# Nanobody substitutions against a DUF6504 domain-containing protein

The target is a DUF6504 domain-containing protein from unclassified Bacillota.

Target sequence: MSKRIGAHVRVIEAQSGAPAQFYWSNRWNRVAGIVDSWRESGEWWDGEEEKSYYLVSLASGGCYELCREAPGQWVLSRVLD

Starting nanobody, numbered sequentially along the chain: QVQLVESGGGLVQPGGSLRLSCAASGSNFRLAIMGWYRQAPGKQRELVAHINARGKTDYADSVKGRFTISRDNAKNTVYLQMNSLKPEDTAVYYCNEAELEWDSSSNDYELVPKSWGQGTQVTVSS

A model of the two together, with the target as the first chain:
């Protein structure tokens, strides 16, 4: 089951720019692995920039979809069980 | 536990074609990075192709334009279509499931093979 969230979250990035940790549920969550990543083109005529998506896994077993919408601006878009 | 079973190998002449299949069980196949590796006698195992959960592919330079990796999530199966085969393609071909895992030494993620099949022999000779 997945649940849409849409909340802004703080993220510490890896060397490559992928999320290494994110702040959620009053704690920092360390990413154990990247399940998938992709980019979506924004609407250039509307001023939107390309967004980077990461589906990440935690050691605790949960999966989370994180999106970098702009430098330093991250959203937790979805939680998958 | 994950089991990967390859099939479709055999003897073929130069310029010929083969299609390898890899059936997965016990795996979260829809989310896995699947791949094919090969190992020729006296050489180290080398990457041939990956395909991630979204269908994004990556190929070794030596096989680009000749080999195509694909996946069928309904059948939990990954395929390697090999065309224009050359004698240097002779090897044991291994199916693989991998993940991108955190590596503290590089402060980044690394592709880590998790599961391997038994291998299927491909021999290209006249």
């Amino acid at each position: 089951m997945s649940k849409r969230i849409g909340a802004h979250v703080r993220v510490i990035e890896a060397q490559s720019g992928a999320p290494a940790q994110f702040y959620w549920s009053n704690r920092w969550n360390r990413v154990a692995g990247i399940v998938d990543s992709w980019r979506e083109s924004g609407e250039w005529w509307d001023g939107e920039e390309e967004k980077s998506y990461y589906l990440v896994s935690l050691a605790s077993g949960g999966c989370y979809e994180l999106c970098r919408e702009a430098p330093g601006q991250w959203v937790l878009s979805r939680v998958l069980d | 536990q994950v089991q990967l079973v390859e099939s479709g190998g055999g003897l073929v002449q130069p310029g010929g074609s083969l299609r390898l299949s890899c059936a997965a069980s016990g795996s979260n196949f829809r989310l896995a990075i699947m791949g094919w590796y090969r190992q020729a006698p006296g050489k180290q195992r080398e990457l041939v192709a990956h395909i991630n959960a979204r269908g994004k592919t990556d190929y070794a330079d030596s096989v680009k334009g000749r080999f195509t990796i694909s996946r069928d999530n309904a059948k939990n199966t990954v395929y390697l279509q090999m065309n224009s085969l050359k004698p240097e393609d002779t090897a044991v071909y291994y199916c693989n499931e991998a993940e991108l895992e955190w590596d503290s030494s590089s402060n980044d993620y690394e592709l880590v093979p998790k599961s391997w099949g038994q291998g299927t022999q491909v021999t290209v000779s006249s």

Nothing here has been tested in a lab, so all structures and effects on binding are predictions.

## Design 1: Arg54Lys and Glu101Asn

The nanobody's Arg54 is in CDR2 and its Glu101 in CDR3. Neither has known contacts, because the starting design has no reliable placement on the target. The pair ranks lower than the start. Placement remains uncertain, leaving no structural explanation.

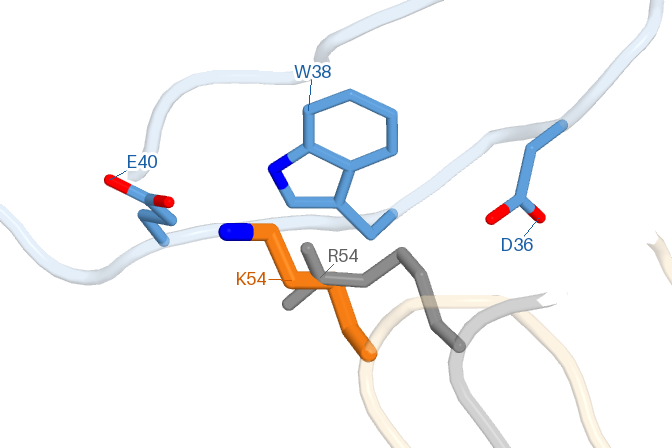
Arg54Lys is shown with target Asp36, Trp38 and Glu40, with the old side chain gray, the new one orange and target residues blue. Each close-up shows one of several predicted models, with close polar atoms joined by dashes; the text counts only contacts that most of the models share.

## Design 2: Arg54Ile and Leu100Trp

Here CDR2 loses a positive charge and CDR3 gains a bulky ring, again at positions with no known partners. This design ranks lower too, and it does not settle into a dependable pose.

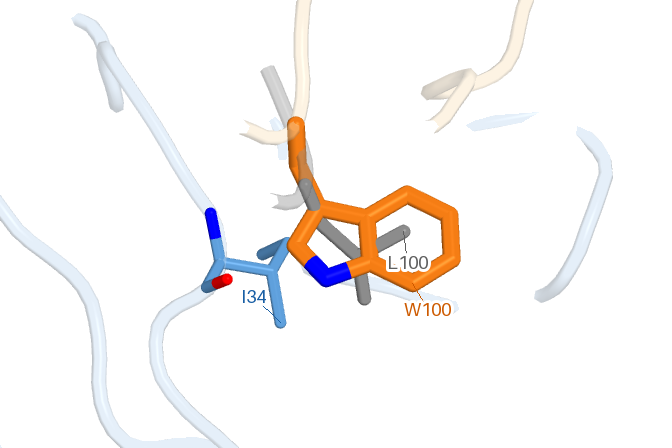
Leu100Trp is shown with target Ile34.

## Design 3: Leu100Met and Asp108Asn

Both substitutions fall in the still unplaced CDR3, one adding flexibility and the other removing a negative charge. The result ranks below the start, with no trustworthy contacts to say why.

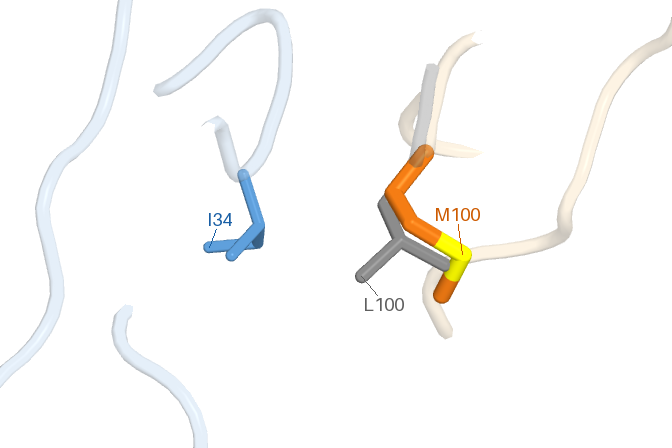
Leu100Met is shown with target Ile34.

## Design 4: Tyr109Arg

An aromatic CDR3 residue with no established contacts becomes a long, positively charged one. The ranking falls. The pose is still unresolved, so the starting sequence remains the best design so far.

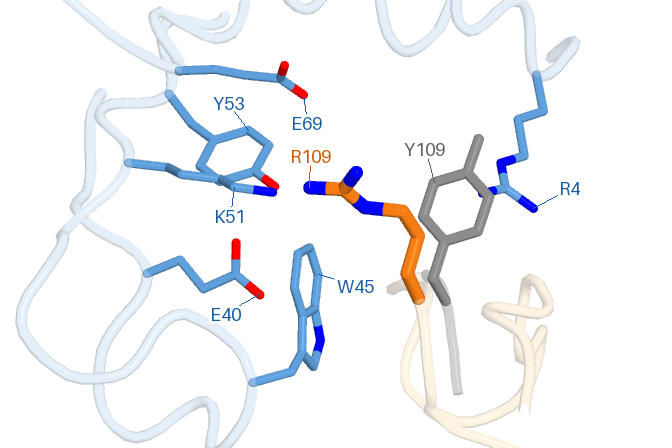
Tyr109Arg is shown near target Glu40, Trp45, Tyr53 and Glu69, with the old binder laid onto the new pose.

## Design 5: Leu31Phe and Glu99Val

Leu31 in CDR1 becomes aromatic, and Glu99 in CDR3 becomes small and nonpolar. Neither original residue has an assignable partner. This design ranks higher, and both substitutions carry forward.

There is now a credible pose, with Phe31 resting against the target's Val35 and Cys63, while Val99 makes no consistent contact. The ring may suit that nonpolar patch, or removing the charge may help CDR3 settle. This pair cannot separate the two.

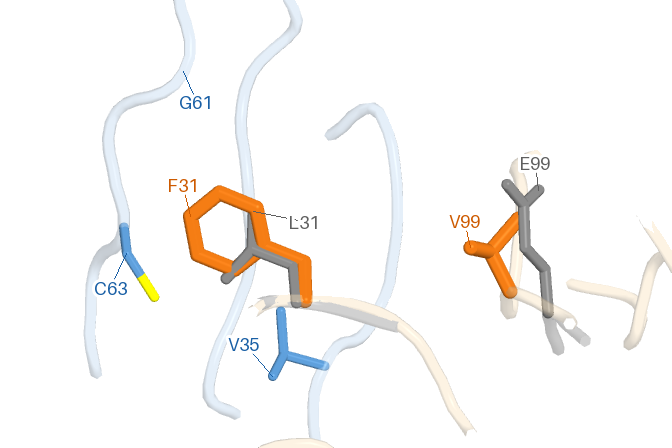
Leu31Phe and Glu99Val are shown with target Val35, Gly61 and Cys63, with the old binder laid onto the new pose.

## Design 6: Leu100Asp and Tyr109Phe

In CDR3, Leu100 lies against the target's Ile34 and hydrogen-bonds to it backbone to backbone. Tyr109 covers target Ala18, Val31, Gly33 and Ile34 and hydrogen-bonds to the backbone of Pro19. The pair ranks higher and becomes the best design so far.

Asp100 keeps the same contacts, as a backbone bond needs no particular side chain. Phe109 gives up the hydrogen bond but adds packing against target Ala14, Pro19 and Ala20. A ring without a hydroxyl plausibly suits this greasy patch, though neither substitution is tested alone.

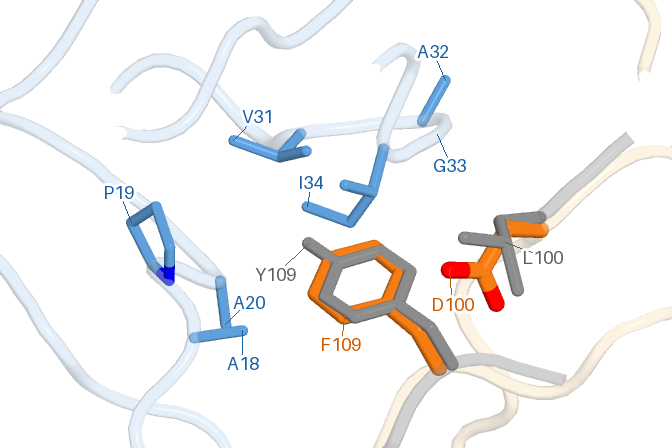
Tyr109Phe and Leu100Asp are shown with target Ala18, Pro19, Ala20, Val31 and Ile34.

## Design 7: Asn52Gly and Lys56Ser

Within CDR2, Asn52 hydrogen-bonds to the target's Asp36, while Lys56 only grazes Asp36 and Ser37. The new design ranks far higher, and both substitutions stay.

Gly52 makes only faint contact with target Val35 and Asp36. Ser56, however, hydrogen-bonds to Asp36 through both backbone and side chain, and also to the backbone of Ser37. Smaller residues may let the loop close around the aspartate.

CDR1 shifts as well. Arg30 gains a salt bridge to target Asp81, Phe31 trades target Val35 for Leu80, and Ile33 picks up Val35. The nanobody's Arg54 loses its salt bridge to Asp36, so that charge pair appears dispensable.

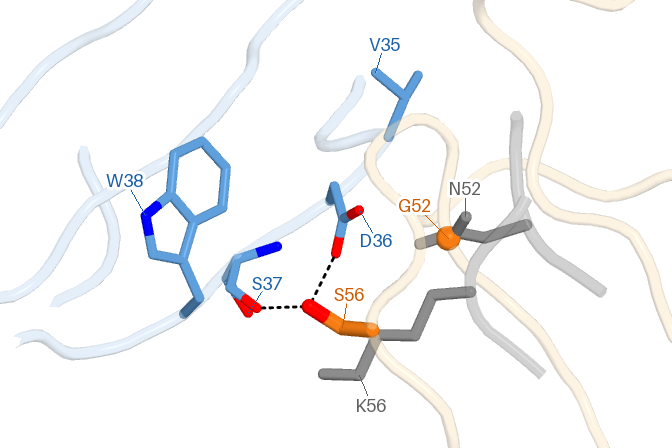
Lys56Ser and Asn52Gly are shown with target Val35, Asp36, Ser37 and Trp38.

## Design 8: Asp100Tyr

The nanobody's Asp100 sits against target Ile34 and holds the backbone bond to it. With tyrosine there, the design ranks higher and takes over as the best design so far.

Tyr100 makes the same contacts, and the nanobody's Trp102 loses a backbone bond to target Ala32, so the contacts alone do not explain the gain. An uncharged ring may simply be a better neighbor for isoleucine than a carboxylate is.

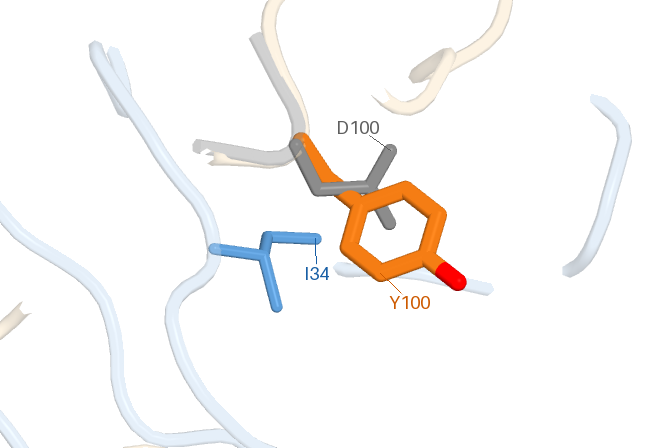
Asp100Tyr is shown with target Ile34.

## Design 9: Gly55Asp and Phe109Asn

The backbone of Gly55 in CDR2 hydrogen-bonds to target Asp36. Phe109 in CDR3 covers target Ala14, Ala18, Pro19, Ala20, Val31 and Ile34. Changing both ranks far lower, and the pose is no longer reliable. An acid beside Asp36 and a small polar group on a nonpolar patch could each be responsible.

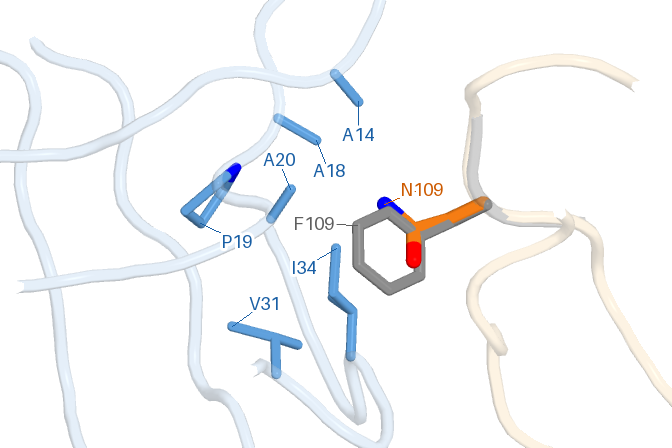
Phe109Asn is shown with target Ala14, Ala18, Pro19, Ala20, Val31 and Ile34.

## Design 10: Glu101Phe

Glu101 in CDR3 only brushes the target's Ala32. Phenylalanine here ranks lower. The ring makes no more contact than the glutamate did, although the nanobody's Val99 now reaches target Val35. The likely cost is a hydrophobic group with little to bury itself against.

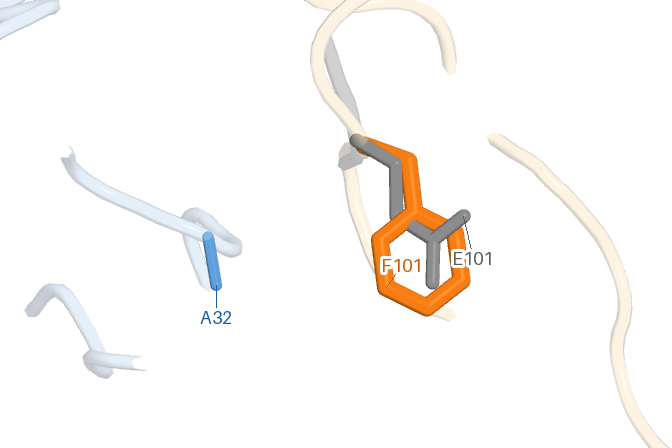
Glu101Phe is shown with target Ala32.

## Design 11: Tyr100Ser and Ser106Glu

Both positions are in CDR3, where Tyr100 packs and pairs backbones with target Ile34, and Ser106 skims target Gln15. Together the substitutions rank lower.

Ser100 touches target Gly33 and Ile34 and bonds to the Ile34 backbone, but the backbone-to-backbone bond is gone. Glu106 stays marginal. Phe109 gains contact with target Gly33, while Val99 loses it and Phe31 leaves target Leu80. Weaker backbone pairing is a plausible cause, though the added charge may contribute.

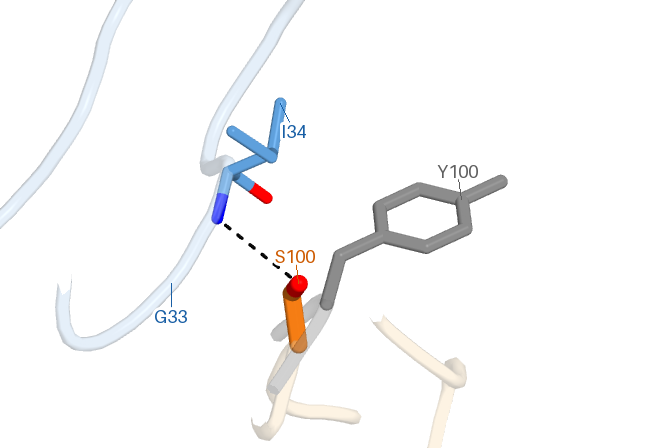
Tyr100Ser is shown with target Gly33 and Ile34.

## Design 12: Phe31Leu

This restores the original CDR1 residue in place of a ring that touches target Cys63, Leu80 and Asp81. It ranks about level with the best design so far, which keeps its Phe31.

Leu31 retains only Cys63, and the nanobody's Val99 gains target Val35. The ring's extra contacts seem to add little in this background. That hints that Glu99Val mattered in design 5, although the interface has changed since then.

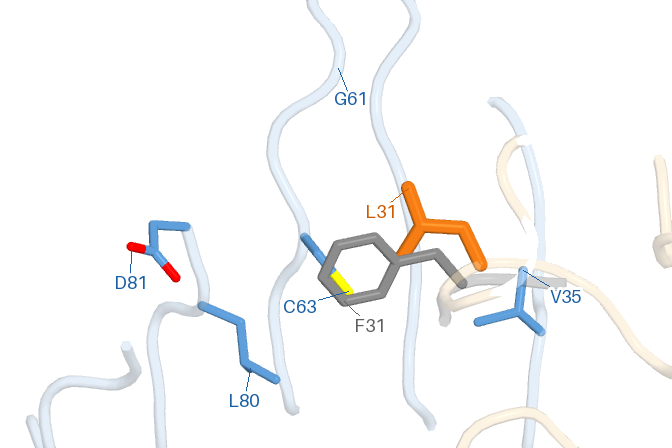
Phe31Leu is shown with target Val35, Cys63, Leu80 and Asp81.

## Design 13: Arg30Lys and Gly52Asp

Arg30 in CDR1 now hydrogen-bonds to the backbone of target Asp81, and Gly52 in CDR2 lies just within reach of target Val35 and Asp36. The ranking drops sharply, and no dependable pose remains. Asp52 probably crowds the loop and repels Asp36, but losing the arginine may also hurt.

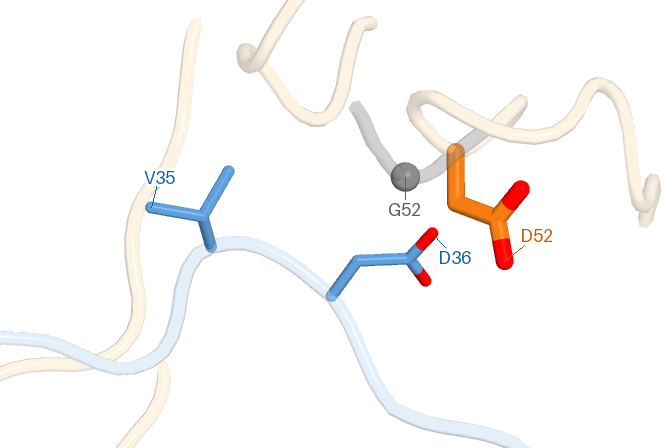
Gly52Asp is shown with target Val35 and Asp36.

## Design 14: Gly55Pro and Phe109Glu

These substitutions replace the CDR2 glycine whose backbone bonds to target Asp36 and the CDR3 ring that covers the nonpolar patch around target Pro19. The design ranks far lower, and its placement becomes uncertain. Proline has no backbone NH to donate, and glutamate is costly to bury, so either could undo the interface.

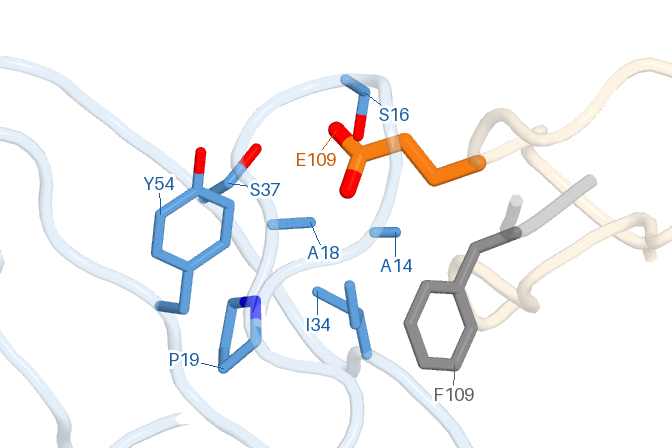
Phe109Glu is shown with target Ala14, Ala18, Pro19 and Ile34.

## Design 15: Ala53Gly

Ala53 in CDR2 nestles against target Val35, and its backbone hydrogen-bonds to both Val35 and Asp36. Removing its methyl group gives a lower-ranking design. Gly53 keeps the hydrogen bonds but loses the packing, which suggests that even this small contact counts. Added loop flexibility could also play a part.

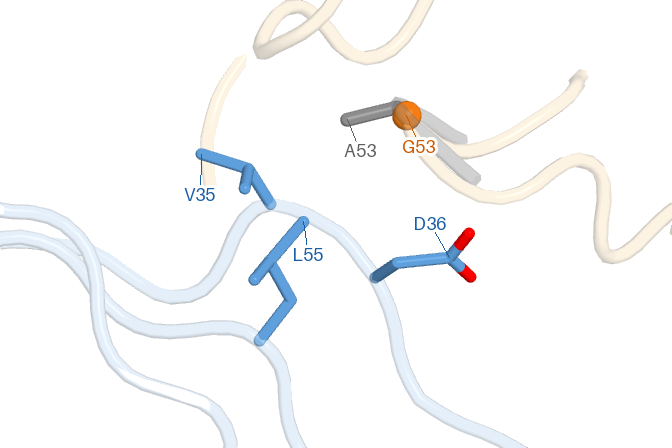
Ala53Gly is shown with target Val35, Asp36 and Leu55.

## Design 16: Ile33Tyr and Tyr100Phe

Ile33 in CDR1 leans on target Val35, and Tyr100 in CDR3 runs alongside target Ile34. This combination ranks far lower.

Phe100 keeps the tyrosine's contacts, and Val99 gains target Val35. Tyr33 still touches Val35 but also extends to target Asp36 and bonds to the backbone of Ser37. Those added contacts may intrude where CDR2 grips the target, though the lost hydroxyl at position 100 cannot be ruled out.

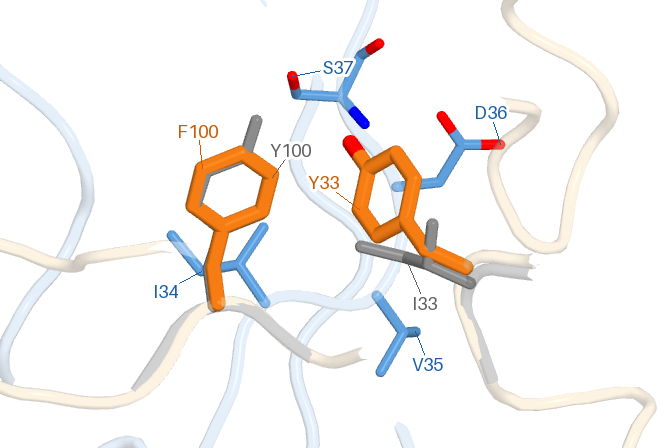
Ile33Tyr and Tyr100Phe are shown with target Ile34, Val35, Asp36 and Ser37.

## Design 17: Gly55Asp and Glu101Asp

Gly55 contributes its backbone bond to target Asp36, while Glu101 makes only glancing contact with target Ala32. With aspartate at both positions, the design ranks far lower.

The contacts are unchanged, so they do not account for the drop. Asp55 is the likelier cause, since it adds a negative charge near Asp36 and may strain a turn that suits glycine. Every design that replaces Gly55 fares much worse, though each also carries another substitution.

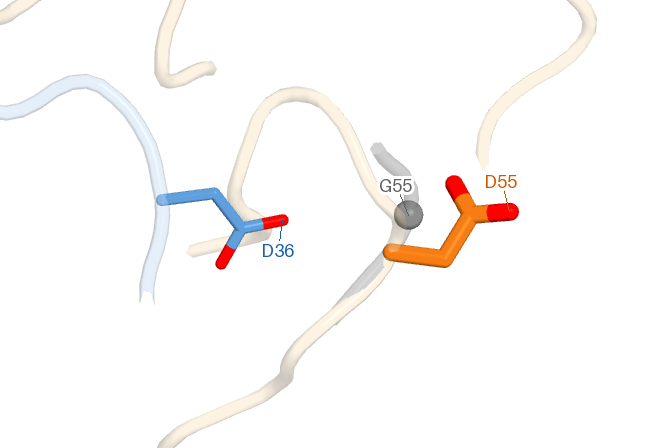
Gly55Asp is shown with target Asp36.

## The overall best design

Design 8 is the overall best. It carries Leu31Phe, Asn52Gly, Lys56Ser, Glu99Val, Leu100Tyr and Tyr109Phe, ranks far higher than the start, and has a confidently predicted interface.

Final sequence: QVQLVESGGGLVQPGGSLRLSCAASGSNFRFAIMGWYRQAPGKQRELVAHIGARGSTDYADSVKGRFTISRDNAKNTVYLQMNSLKPEDTAVYYCNEAVYEWDSSSNDFELVPKSWGQGTQVTVSS

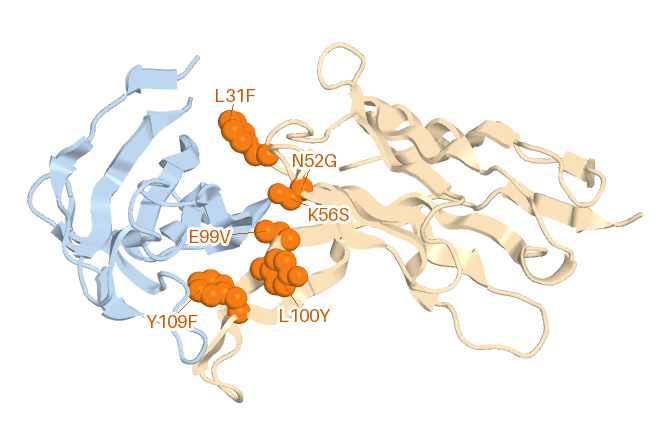
The final complex is shown with the target pale blue, the binder pale orange and side chains that differ from the start as orange spheres.

## What this target wants from a binder

The predictions favor a binder that follows the target's strand from Gly33 to Ser37. In CDR2, backbone groups from Ala53 through Ser56 gather around target Asp36, helped by the Ser56 hydroxyl. The favored pattern is glycine at 52 and 55, alanine at 53 and serine at 56. Arg54 lies against target Trp38 and Leu55 and forms a salt bridge with Glu65.

In CDR3, the predictions favor a small nonpolar residue at 99, tyrosine at 100 beside target Ile34, and phenylalanine at 109 on the patch around target Pro19. Trp102 adds packing on target Ala14 and Ala20, while Asn107 and Asp108 hydrogen-bond to target Gln15 and Ser16, respectively. In CDR1, Arg30 reaches target Asp81, Ile33 covers target Val35, and either phenylalanine or leucine serves at 31.

The predictions argue against a ring at binder position 101 and against trimming Ala53. With less certainty, since the evidence comes mostly from paired substitutions, they also disfavor acids at 52 or 55, proline at 55, a bulky ring at 33, and strongly polar or charged residues at 109.